# Side-chain substitutions in a minibinder for 1,4-dihydroxy-6-naphthoate synthase

The target was 1,4-dihydroxy-6-naphthoate synthase from *Paenibacillus*.

Target sequence: MVKPNLFCKVFIDTEIHQDELLHLINSEISGEVNKLEITNSTLIIEIRKNVEFDSVRSENLSDGFLFYKYYLEIEPFSEVVERDYIKAVADLLKKLWESNIGAVAACDFEDLLPRNSR

Starting binder sequence: DEEEEEAKKEILEGFRKFLRSLGKSEEKVAVFVAYFDVAFSLRAPRVLLRLVKRGIVSAEELIKALANAAKKVSLSRVREFLEKAIELVKEAR

Here is the predicted structure of the unmutated complex.
């Protein structure tokens, strides 16, 4: 089986401002911040506004997450072990859900990530 | 990369025309295009399997759309992505 690509998008449903979202994410990963990018020893994360944002579609479609307000672009930092990277993404998802923020990952390895039943 | 962005725009417009010719709703067209944009930007073709699982298109419709795009694209790295996606959809059927 070919190894999956490790790049990941996490779509974010929140009404908080992107600066607040940045601080929340960094409370989990404790990285170095540069504008809307956070880097630690495992991850590089960038917050982006979703140009496809559409609140009606996000609420009315089963795949409405594609139209959420923000998404994160996530990639491994350097040559991290794949298992450690995937766990870090999983822990970030759990942190977002614990904070009542809708978060849905789209990537080649999504079957290895936890699911939020919501 | 400007060349890849232009190729993507042409591919997406081709998808819209094809899906509309099949009678797909504008909402299904939007979901298809959004999924492709995610899969392409990440080089993550497995994301496209969601289109079939969610009933946006059939596997045969997805294969046809990807094949039409692959025939027209000039950049080999973009064509290779499309061809890998086609193989994944065929294997998942």
């Amino acid at each position: 089986m070919v190894k999956p690509n490790l790049f990941c998008k996490v779509f974010i449903d929140t009404e908080i401002h992107q600066d607040e979202l940045l601080h929340l994410i960094n409370s989990e990963i404790s990285g170095e911040v540069n504008k809307l990018e956070i880097t630690n020893s495992t991850l590089i994360i960038e917050i982006r506004k979703n140009v496809e944002f559409d609140s009606v579609r996000s609420e009315n479609l089963s795949d409405g997450f594609l139209f959420y307000k923000y998404y994160l672009e996530i990639e491994p930092f350097s040559e991290v072990v794949e298992r450690d990277y995937i766990k870090a993404v999983a822990d970030l998802l759990k942190k977002l859900w614990e904070s009542n923020i809708g978060a849905v990952a789209a990537c080649d390895f999504e079957d290895l990530l936890p699911r939020n039943s919501r | 990369d400007e060349e890849e962005e232009e190729a993507k725009k042409e591919i997406l417009e081709g998808f819209r025309k094809f899906l509309r010719s099949l009678g797909k709703s504008e909402e299904k067209v939007a979901v298809f295009v959004a999924y492709f944009d995610v899969a392409f930007s990440l080089r993550a073709p497995r994301v496209l399997l969601r289109l079939v699982k969610r009933g946006i298109v059939s596997a045969e419709e997805l294969i046809k759309a990807l094949a039409n795009a692959a025939k027209k694209v000039s950049l080999s790295r973009v064509r290779e992505f499309l061809e890998k996606a086609i193989e994944l959809v065929k294997e998942a059927r």

Every structure and outcome described here was computed, and none was measured.

## Helices 2 and 3

The first design changed arginine 46 to histidine in binder helix 3 and was predicted to impair binding. Histidine still lay against target Asp108 and hydrogen-bonded to it, but binder Leu42, Ala44 and Val47 lost their packing against target Lys9, Asp108 and Cys107, respectively. The shorter side chain may have altered how this whole segment sat. The starting design was retained.

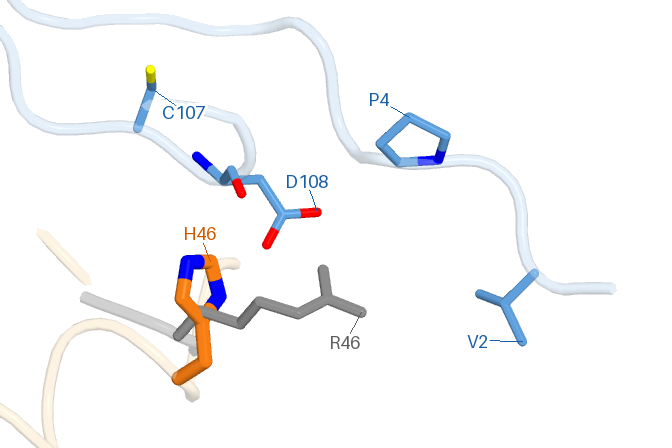
Arginine 46 to histidine, with the old side chain in gray, the new one in orange and target Val2, Pro4, Cys107 and Asp108 in blue. The close-ups each come from a single predicted structure, whose polar contacts are dashed; only those that persist from model to model count as bonds in the text.

Changing leucine 42 to lysine in helix 2 made binding less likely, by the model. Leucine had rested against target Phe7, Cys8 and Lys9. Lysine kept Phe7 and formed a salt bridge with target Glu73, but left Cys8 and Lys9, while binder Ser41 lost its hydrogen bond to Lys9. The charge pair apparently did not repay these losses.

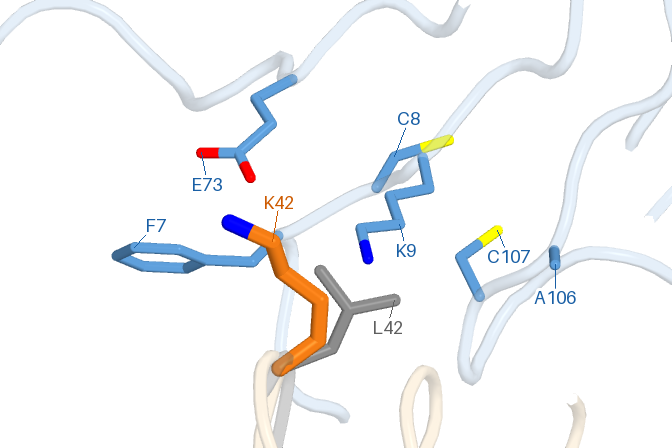
Leucine 42 to lysine, with target Phe7, Cys8, Lys9 and Glu73.

At the same position, leucine 42 to asparagine was also predicted to impair binding. Asparagine packed only against target Phe7, and the backbone hydrogen bond to target Asn5 disappeared, although binder Ala44 gained contact with target Cys107. A small polar group probably covered this surface less well than leucine, which stayed.

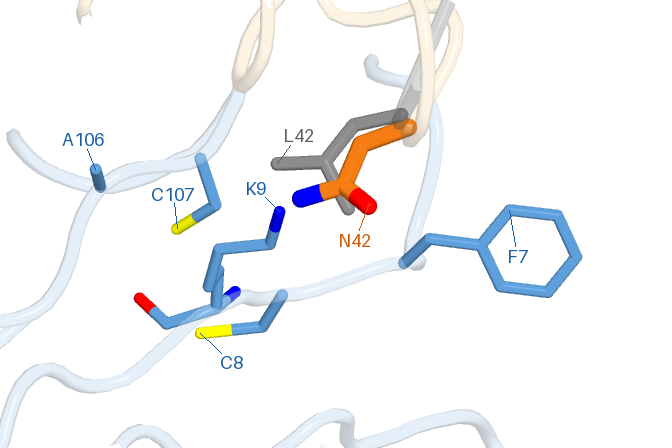
Leucine 42 to asparagine, beside target Phe7, Cys8 and Lys9.

The next design combined tyrosine 35 to valine and valine 38 to tyrosine in helix 2 with valine 47 to leucine in helix 3. By the model, it was far less likely to bind. On the target, the original tyrosine had contacted Asp63, Phe65 and Leu66, the helix 2 valine Lys9 and Phe11, and the helix 3 valine Cys107. The variant could not be placed reliably, so its contacts were unknown and no single substitution could be blamed.

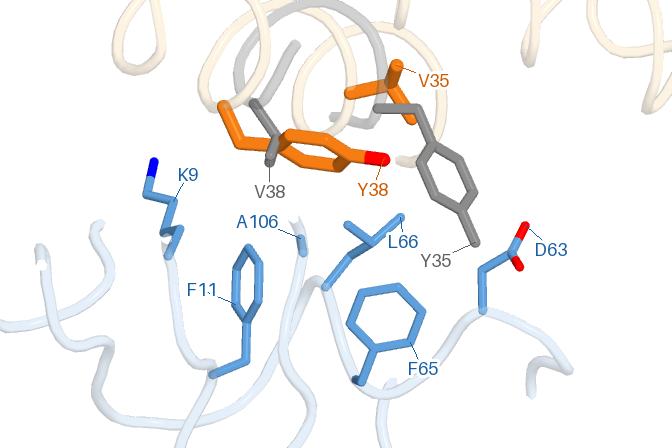
Valine 38 to tyrosine and tyrosine 35 to valine, with target Lys9, Phe11, Asp63, Phe65 and Leu66.

Together, alanine 30 to glycine, alanine 34 to leucine and leucine 42 to phenylalanine, all in helix 2, were predicted to impair binding. Leu34 reached target Glu52 and Phe67 as well as Leu66, and Phe42 added target Glu73 to the old packing. However, the hydrogen bonds to target Asn5 and Lys9 were lost, and Gly30 made no lasting contact. Those losses, or glycine's tendency to weaken helices, may have outweighed the added packing.

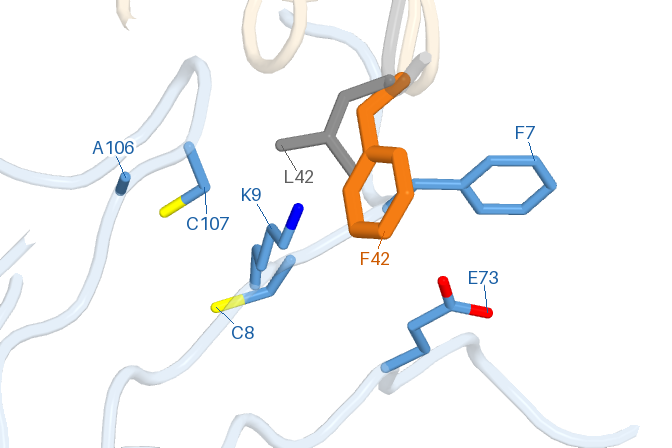
Leucine 42 to phenylalanine, with target Phe7, Cys8, Lys9 and Glu73.

Another helix 2 design changed alanine 30 to isoleucine, valine 31 to isoleucine and alanine 34 to arginine, and was predicted to improve binding. Ile30 settled against target Arg57 and Phe67, which alanine had only grazed. Position 31 shifted from target Phe67 to Leu61, while Arg34 stretched across target Glu52, Leu66 and Phe67. Farther away, binder Lys53 gained a salt bridge with target Asp111, and binder Ala44 and Val47 added packing against target Cys107 and Ala106, respectively.

Fuller coverage around Phe67 was a plausible cause, since isoleucine supplies nonpolar bulk and arginine has a hydrocarbon stem with a tip suited to acidic neighbors. The individual contributions were not separated, and all three substitutions passed into the best design so far.

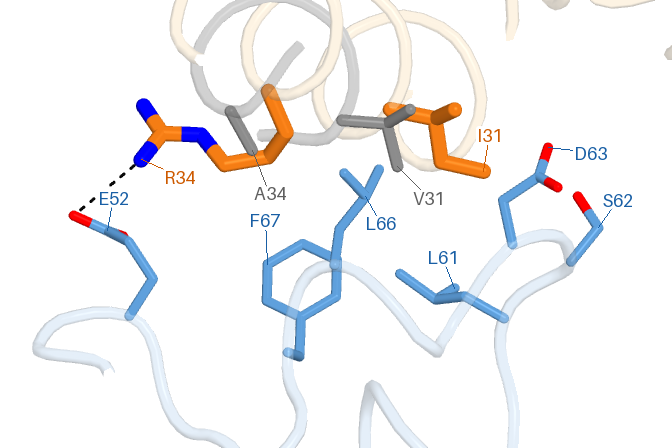
Alanine 34 to arginine and valine 31 to isoleucine, with target Glu52, Leu61, Leu66 and Phe67.

## Helix 3 and the following loop

Changing isoleucine 56 to leucine in the loop left predicted binding about the same. Both side chains merely brushed target Asp63, so the exchange altered little at the interface. Ile56 was kept.

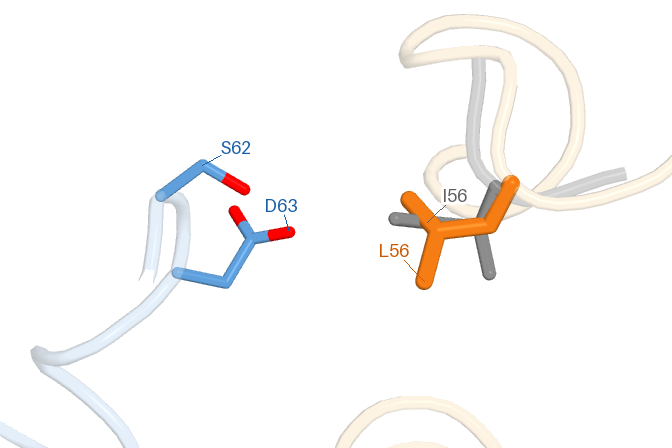
Isoleucine 56 to leucine, near target Ser62 and Asp63.

With valine 47 to methionine in helix 3, the design was less likely to bind, by the model. Methionine met the same target residues, Ala106 and Cys107. Binder Arg46 gained a hydrogen bond to the backbone of target Val2, but binder Arg50 lost one to the backbone of target Ala105, and binder Ala44 left Cys107. The longer side chain may have displaced its neighbors.

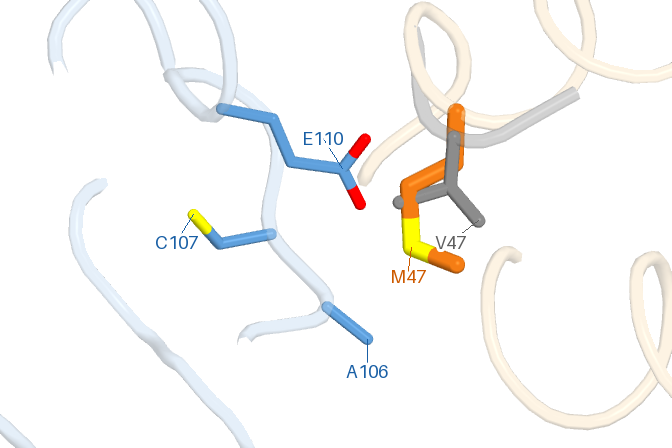
Valine 47 to methionine, with target Ala106, Cys107 and Glu110.

The substitution of arginine 46 to tyrosine was predicted to improve binding. Tyrosine preserved the packing and backbone hydrogen bond at target Asp108, extended across target Glu110 and Asp111, and hydrogen-bonded to Asp111. Its broad ring and hydroxyl seemed to fit better than either flexible arginine or the smaller histidine, despite arginine's favorable charge beside an acidic patch. Tyr46 joined the best design so far.

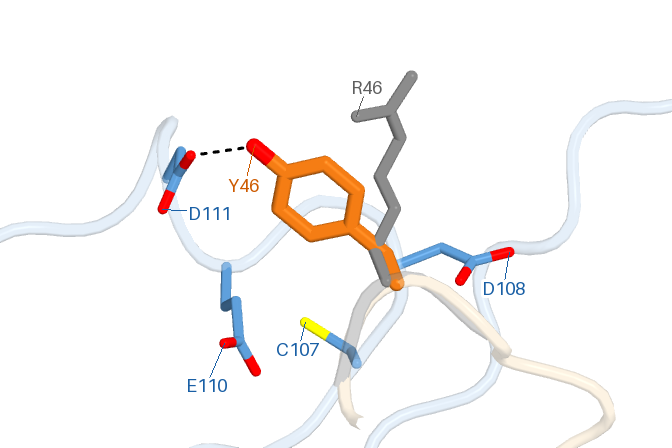
Arginine 46 to tyrosine, with target Asp108, Glu110 and Asp111.

## Helix 5 and the region around the helix 2–3 loop

In helix 5, lysine 84 to aspartate was predicted to impair binding. Neither residue held a steady contact with the target. Even so, binder Tyr46 lost its packing against target Glu110 and its hydrogen bond to Asp111, and binder Ala44 left target Cys107. The charge reversal presumably acted indirectly, but the contacts did not show how.

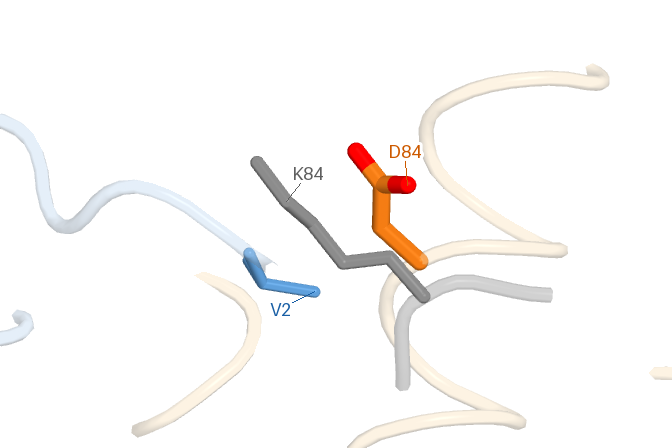
Lysine 84 to aspartate, with target Val2.

A design changing glutamate 80 to glutamine, also in helix 5, was about as likely to bind as the best design so far, by the model. The position had no lasting contact with the target before or after, and the substitution was not adopted.

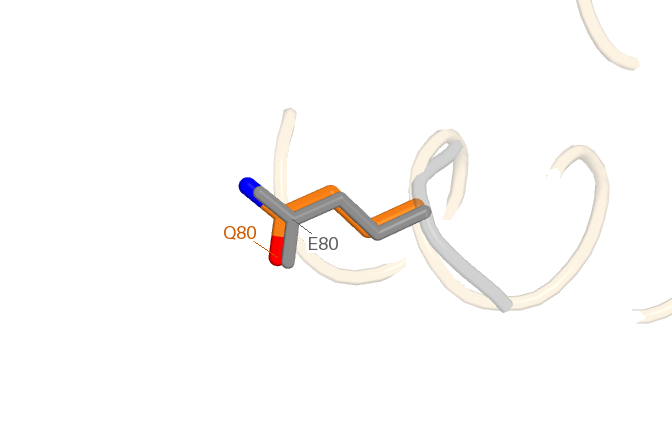
Glutamate 80 to glutamine, with no target residue near enough to be drawn.

Pairing serine 41 to tyrosine in helix 2 with alanine 44 to histidine in the adjoining loop was predicted to impair binding severely. Ser41 had hydrogen-bonded to target Lys9, and Ala44 had nestled against target Cys107 and Asp108. No dependable arrangement of the new complex emerged. Crowding by rings in place of small side chains was a reasonable explanation, although either substitution could have been responsible.

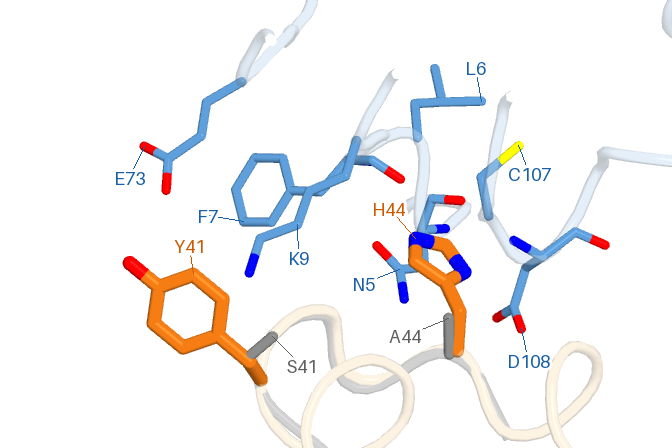
Serine 41 to tyrosine and alanine 44 to histidine, overlaid on the earlier design's pose, with target Asn5, Lys9, Cys107 and Asp108.

The next design changed isoleucine 30 to valine, arginine 43 to glycine and tyrosine 46 to arginine. It was less likely to bind, by the model. Val30 still met target Arg57 and Phe67, but Gly43 in the loop lost the backbone hydrogen bond to target Asn5, and Arg46 gave up target Glu110 and Asp111. Undoing the earlier gain at position 46 probably contributed, and glycine may have loosened the loop.

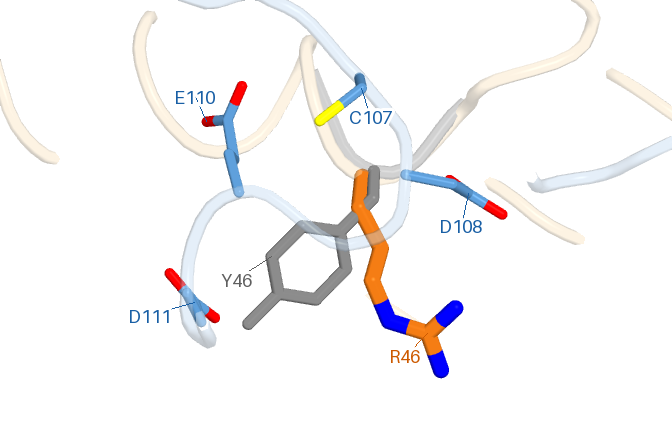
Tyrosine 46 to arginine, with target Asp108, Glu110 and Asp111.

Changing glutamate 87 to isoleucine and leucine 88 to valine in helix 5 made the design more likely to bind, by the model. Neither old residue had engaged the target steadily, whereas both new ones pressed against target Val2. Binder Tyr46 left target Glu110, packed against target Val2 and Pro4, and hydrogen-bonded to the Val2 backbone. Binder Ile31 and Ala44 lost contact with target Leu61 and Cys107, respectively.

A small hydrophobic cluster around the target's amino terminus appeared to outweigh those losses. The two substitutions were tested only as a pair, and both were carried forward.

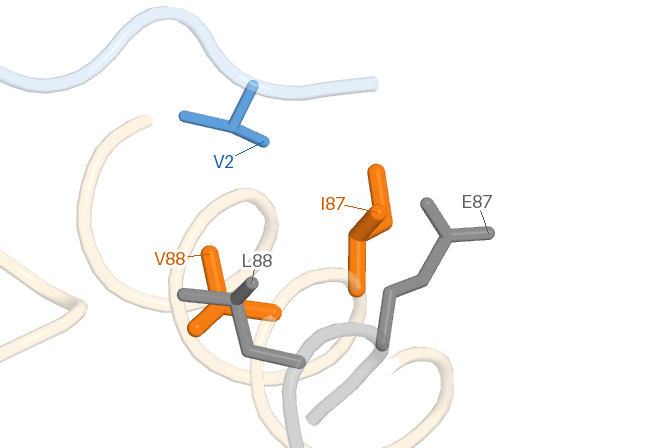
Glutamate 87 to isoleucine and leucine 88 to valine, with target Val2.

A combination of alanine 44 to proline, tyrosine 46 to phenylalanine and glutamate 91 to glutamine was predicted to impair binding. Pro44 only skimmed target Asp108, where alanine had packed. Phe46 kept the ring's packing and added target Lys3 but, lacking a hydroxyl, made no hydrogen bond to the backbone of target Val2. In helix 5, Gln91 lost glutamate's bond to the backbone of target Met1. Weaker anchoring of the terminus may have mattered, though proline's effect could not be separated from it.

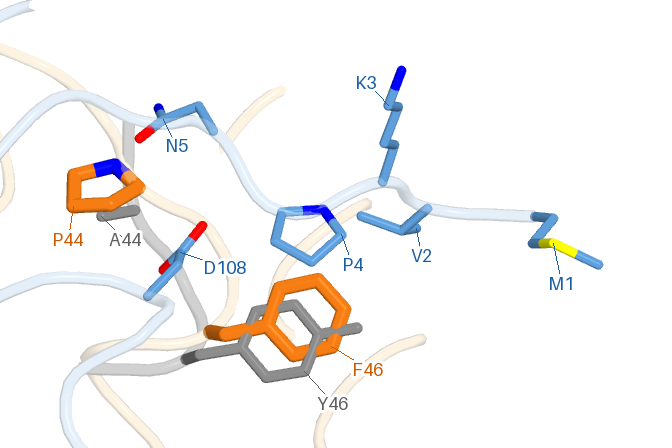
Tyrosine 46 to phenylalanine and alanine 44 to proline, with target Met1 through Asn5 and Asp108.

## Further positions along helices 2 and 5

Changing arginine 34 to lysine and tyrosine 35 to arginine in helix 2, along with isoleucine 56 to valine, made binding less likely, by the model. Lys34 kept its packing and formed a salt bridge with target Glu52, but lost arginine's hydrogen bonds to target Asn50 and the Leu66 backbone. Arg35 paired with target Asp63 and Glu110 but abandoned the packing against Asp63, Phe65 and Leu66. Val56 had no steady contact. As at position 42, new salt bridges seemed a poor exchange for packing and hydrogen bonds.

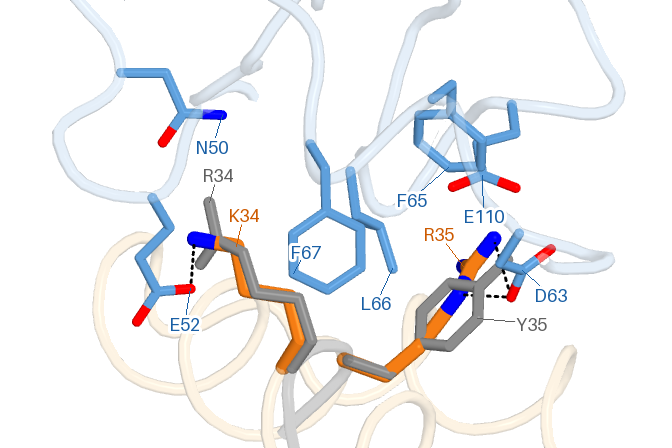
Arginine 34 to lysine and tyrosine 35 to arginine, with target Asn50, Glu52, Asp63, Phe65, Leu66 and Glu110.

Predicted binding was essentially unchanged by alanine 85 to serine in helix 5. Neither side chain engaged the target consistently, so the added hydroxyl had no evident partner there. Ala85 remained.

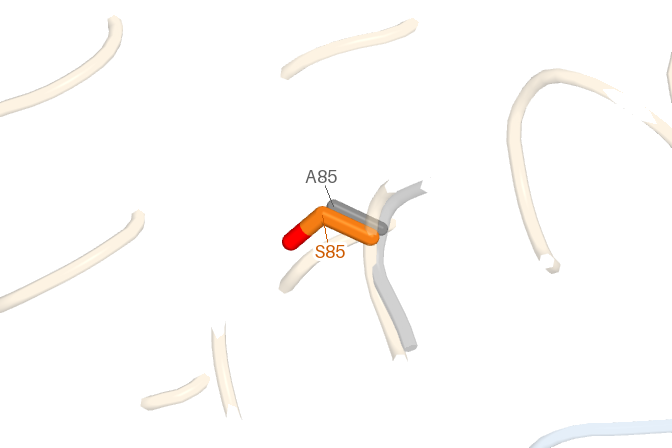
Alanine 85 to serine, with no target residue close enough to be shown.

In helix 2, isoleucine 30 to lysine was predicted to impair binding. Both residues lay against target Arg57 and Phe67, so the contacts alone did not explain the difference. A positive charge near Arg57, or poorer nonpolar coverage of Phe67, may have been unfavorable. Ile30 was retained.

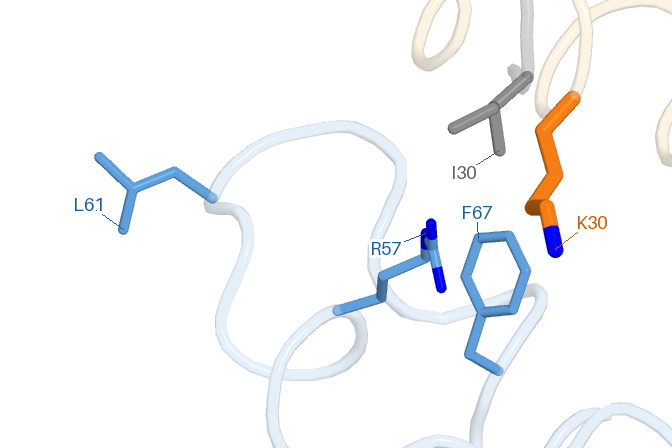
Isoleucine 30 to lysine, with target Arg57, Leu61 and Phe67.

## The whole interface

The best design overall carried Ile30, Ile31, Arg34, Tyr46, Ile87 and Val88. By the model, it was far more likely to bind than the starting design, and its interface was predicted with confidence.

Final binder sequence: DEEEEEAKKEILEGFRKFLRSLGKSEEKVIIFVRYFDVAFSLRAPYVLLRLVKRGIVSAEELIKALANAAKKVSLSRVREFLEKAIIVVKEAR

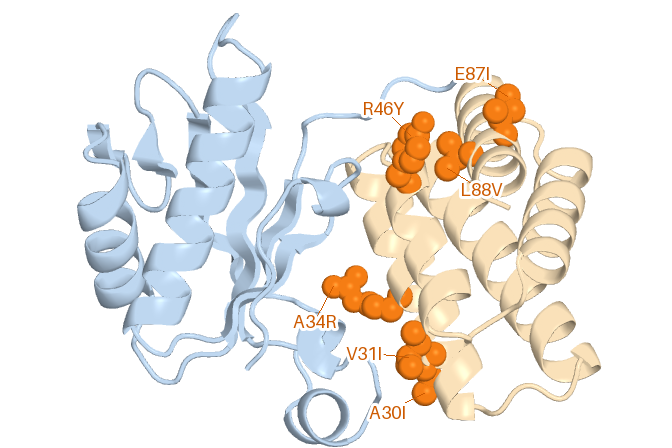
The final complex, with the target in pale blue, the binder in pale orange and the side chains that differ from the start as orange spheres.

Along binder helix 2, the predictions favored substantial side chains over target Phe65, Leu66 and Phe67: a branched nonpolar residue at 30, an arginine able to pack and hydrogen-bond at 34, and a tyrosine at 35 that also bonded to target Asp63. Farther along, binder Val38 covered target Phe11, and leucine was preferred at 42 against target Phe7, Cys8 and Lys9. Small residues at 41 and 44 appeared to suit the turn into helix 3.

In helix 3, the predictions favored tyrosine at 46, bridging target Asp108 and the amino terminus, and compact valine at 47. Binder Arg50 and Arg54 formed salt bridges with target Glu110 and Asp63, respectively, although neither was varied. In helix 5, the favored arrangement put branched nonpolar residues at 87 and 88, together with Lys84, against target Val2, while Glu91 bonded to the backbone of target Met1.

Single substitutions argued against lysine at 30, lysine or asparagine at 42, histidine at 46, methionine at 47 and aspartate at 84. Combined substitutions argued, less specifically, against rings at 41 and 44 and against replacing Tyr35. Where a design traded close packing and hydrogen bonds for new salt bridges, the predictions favored the packing and hydrogen bonds.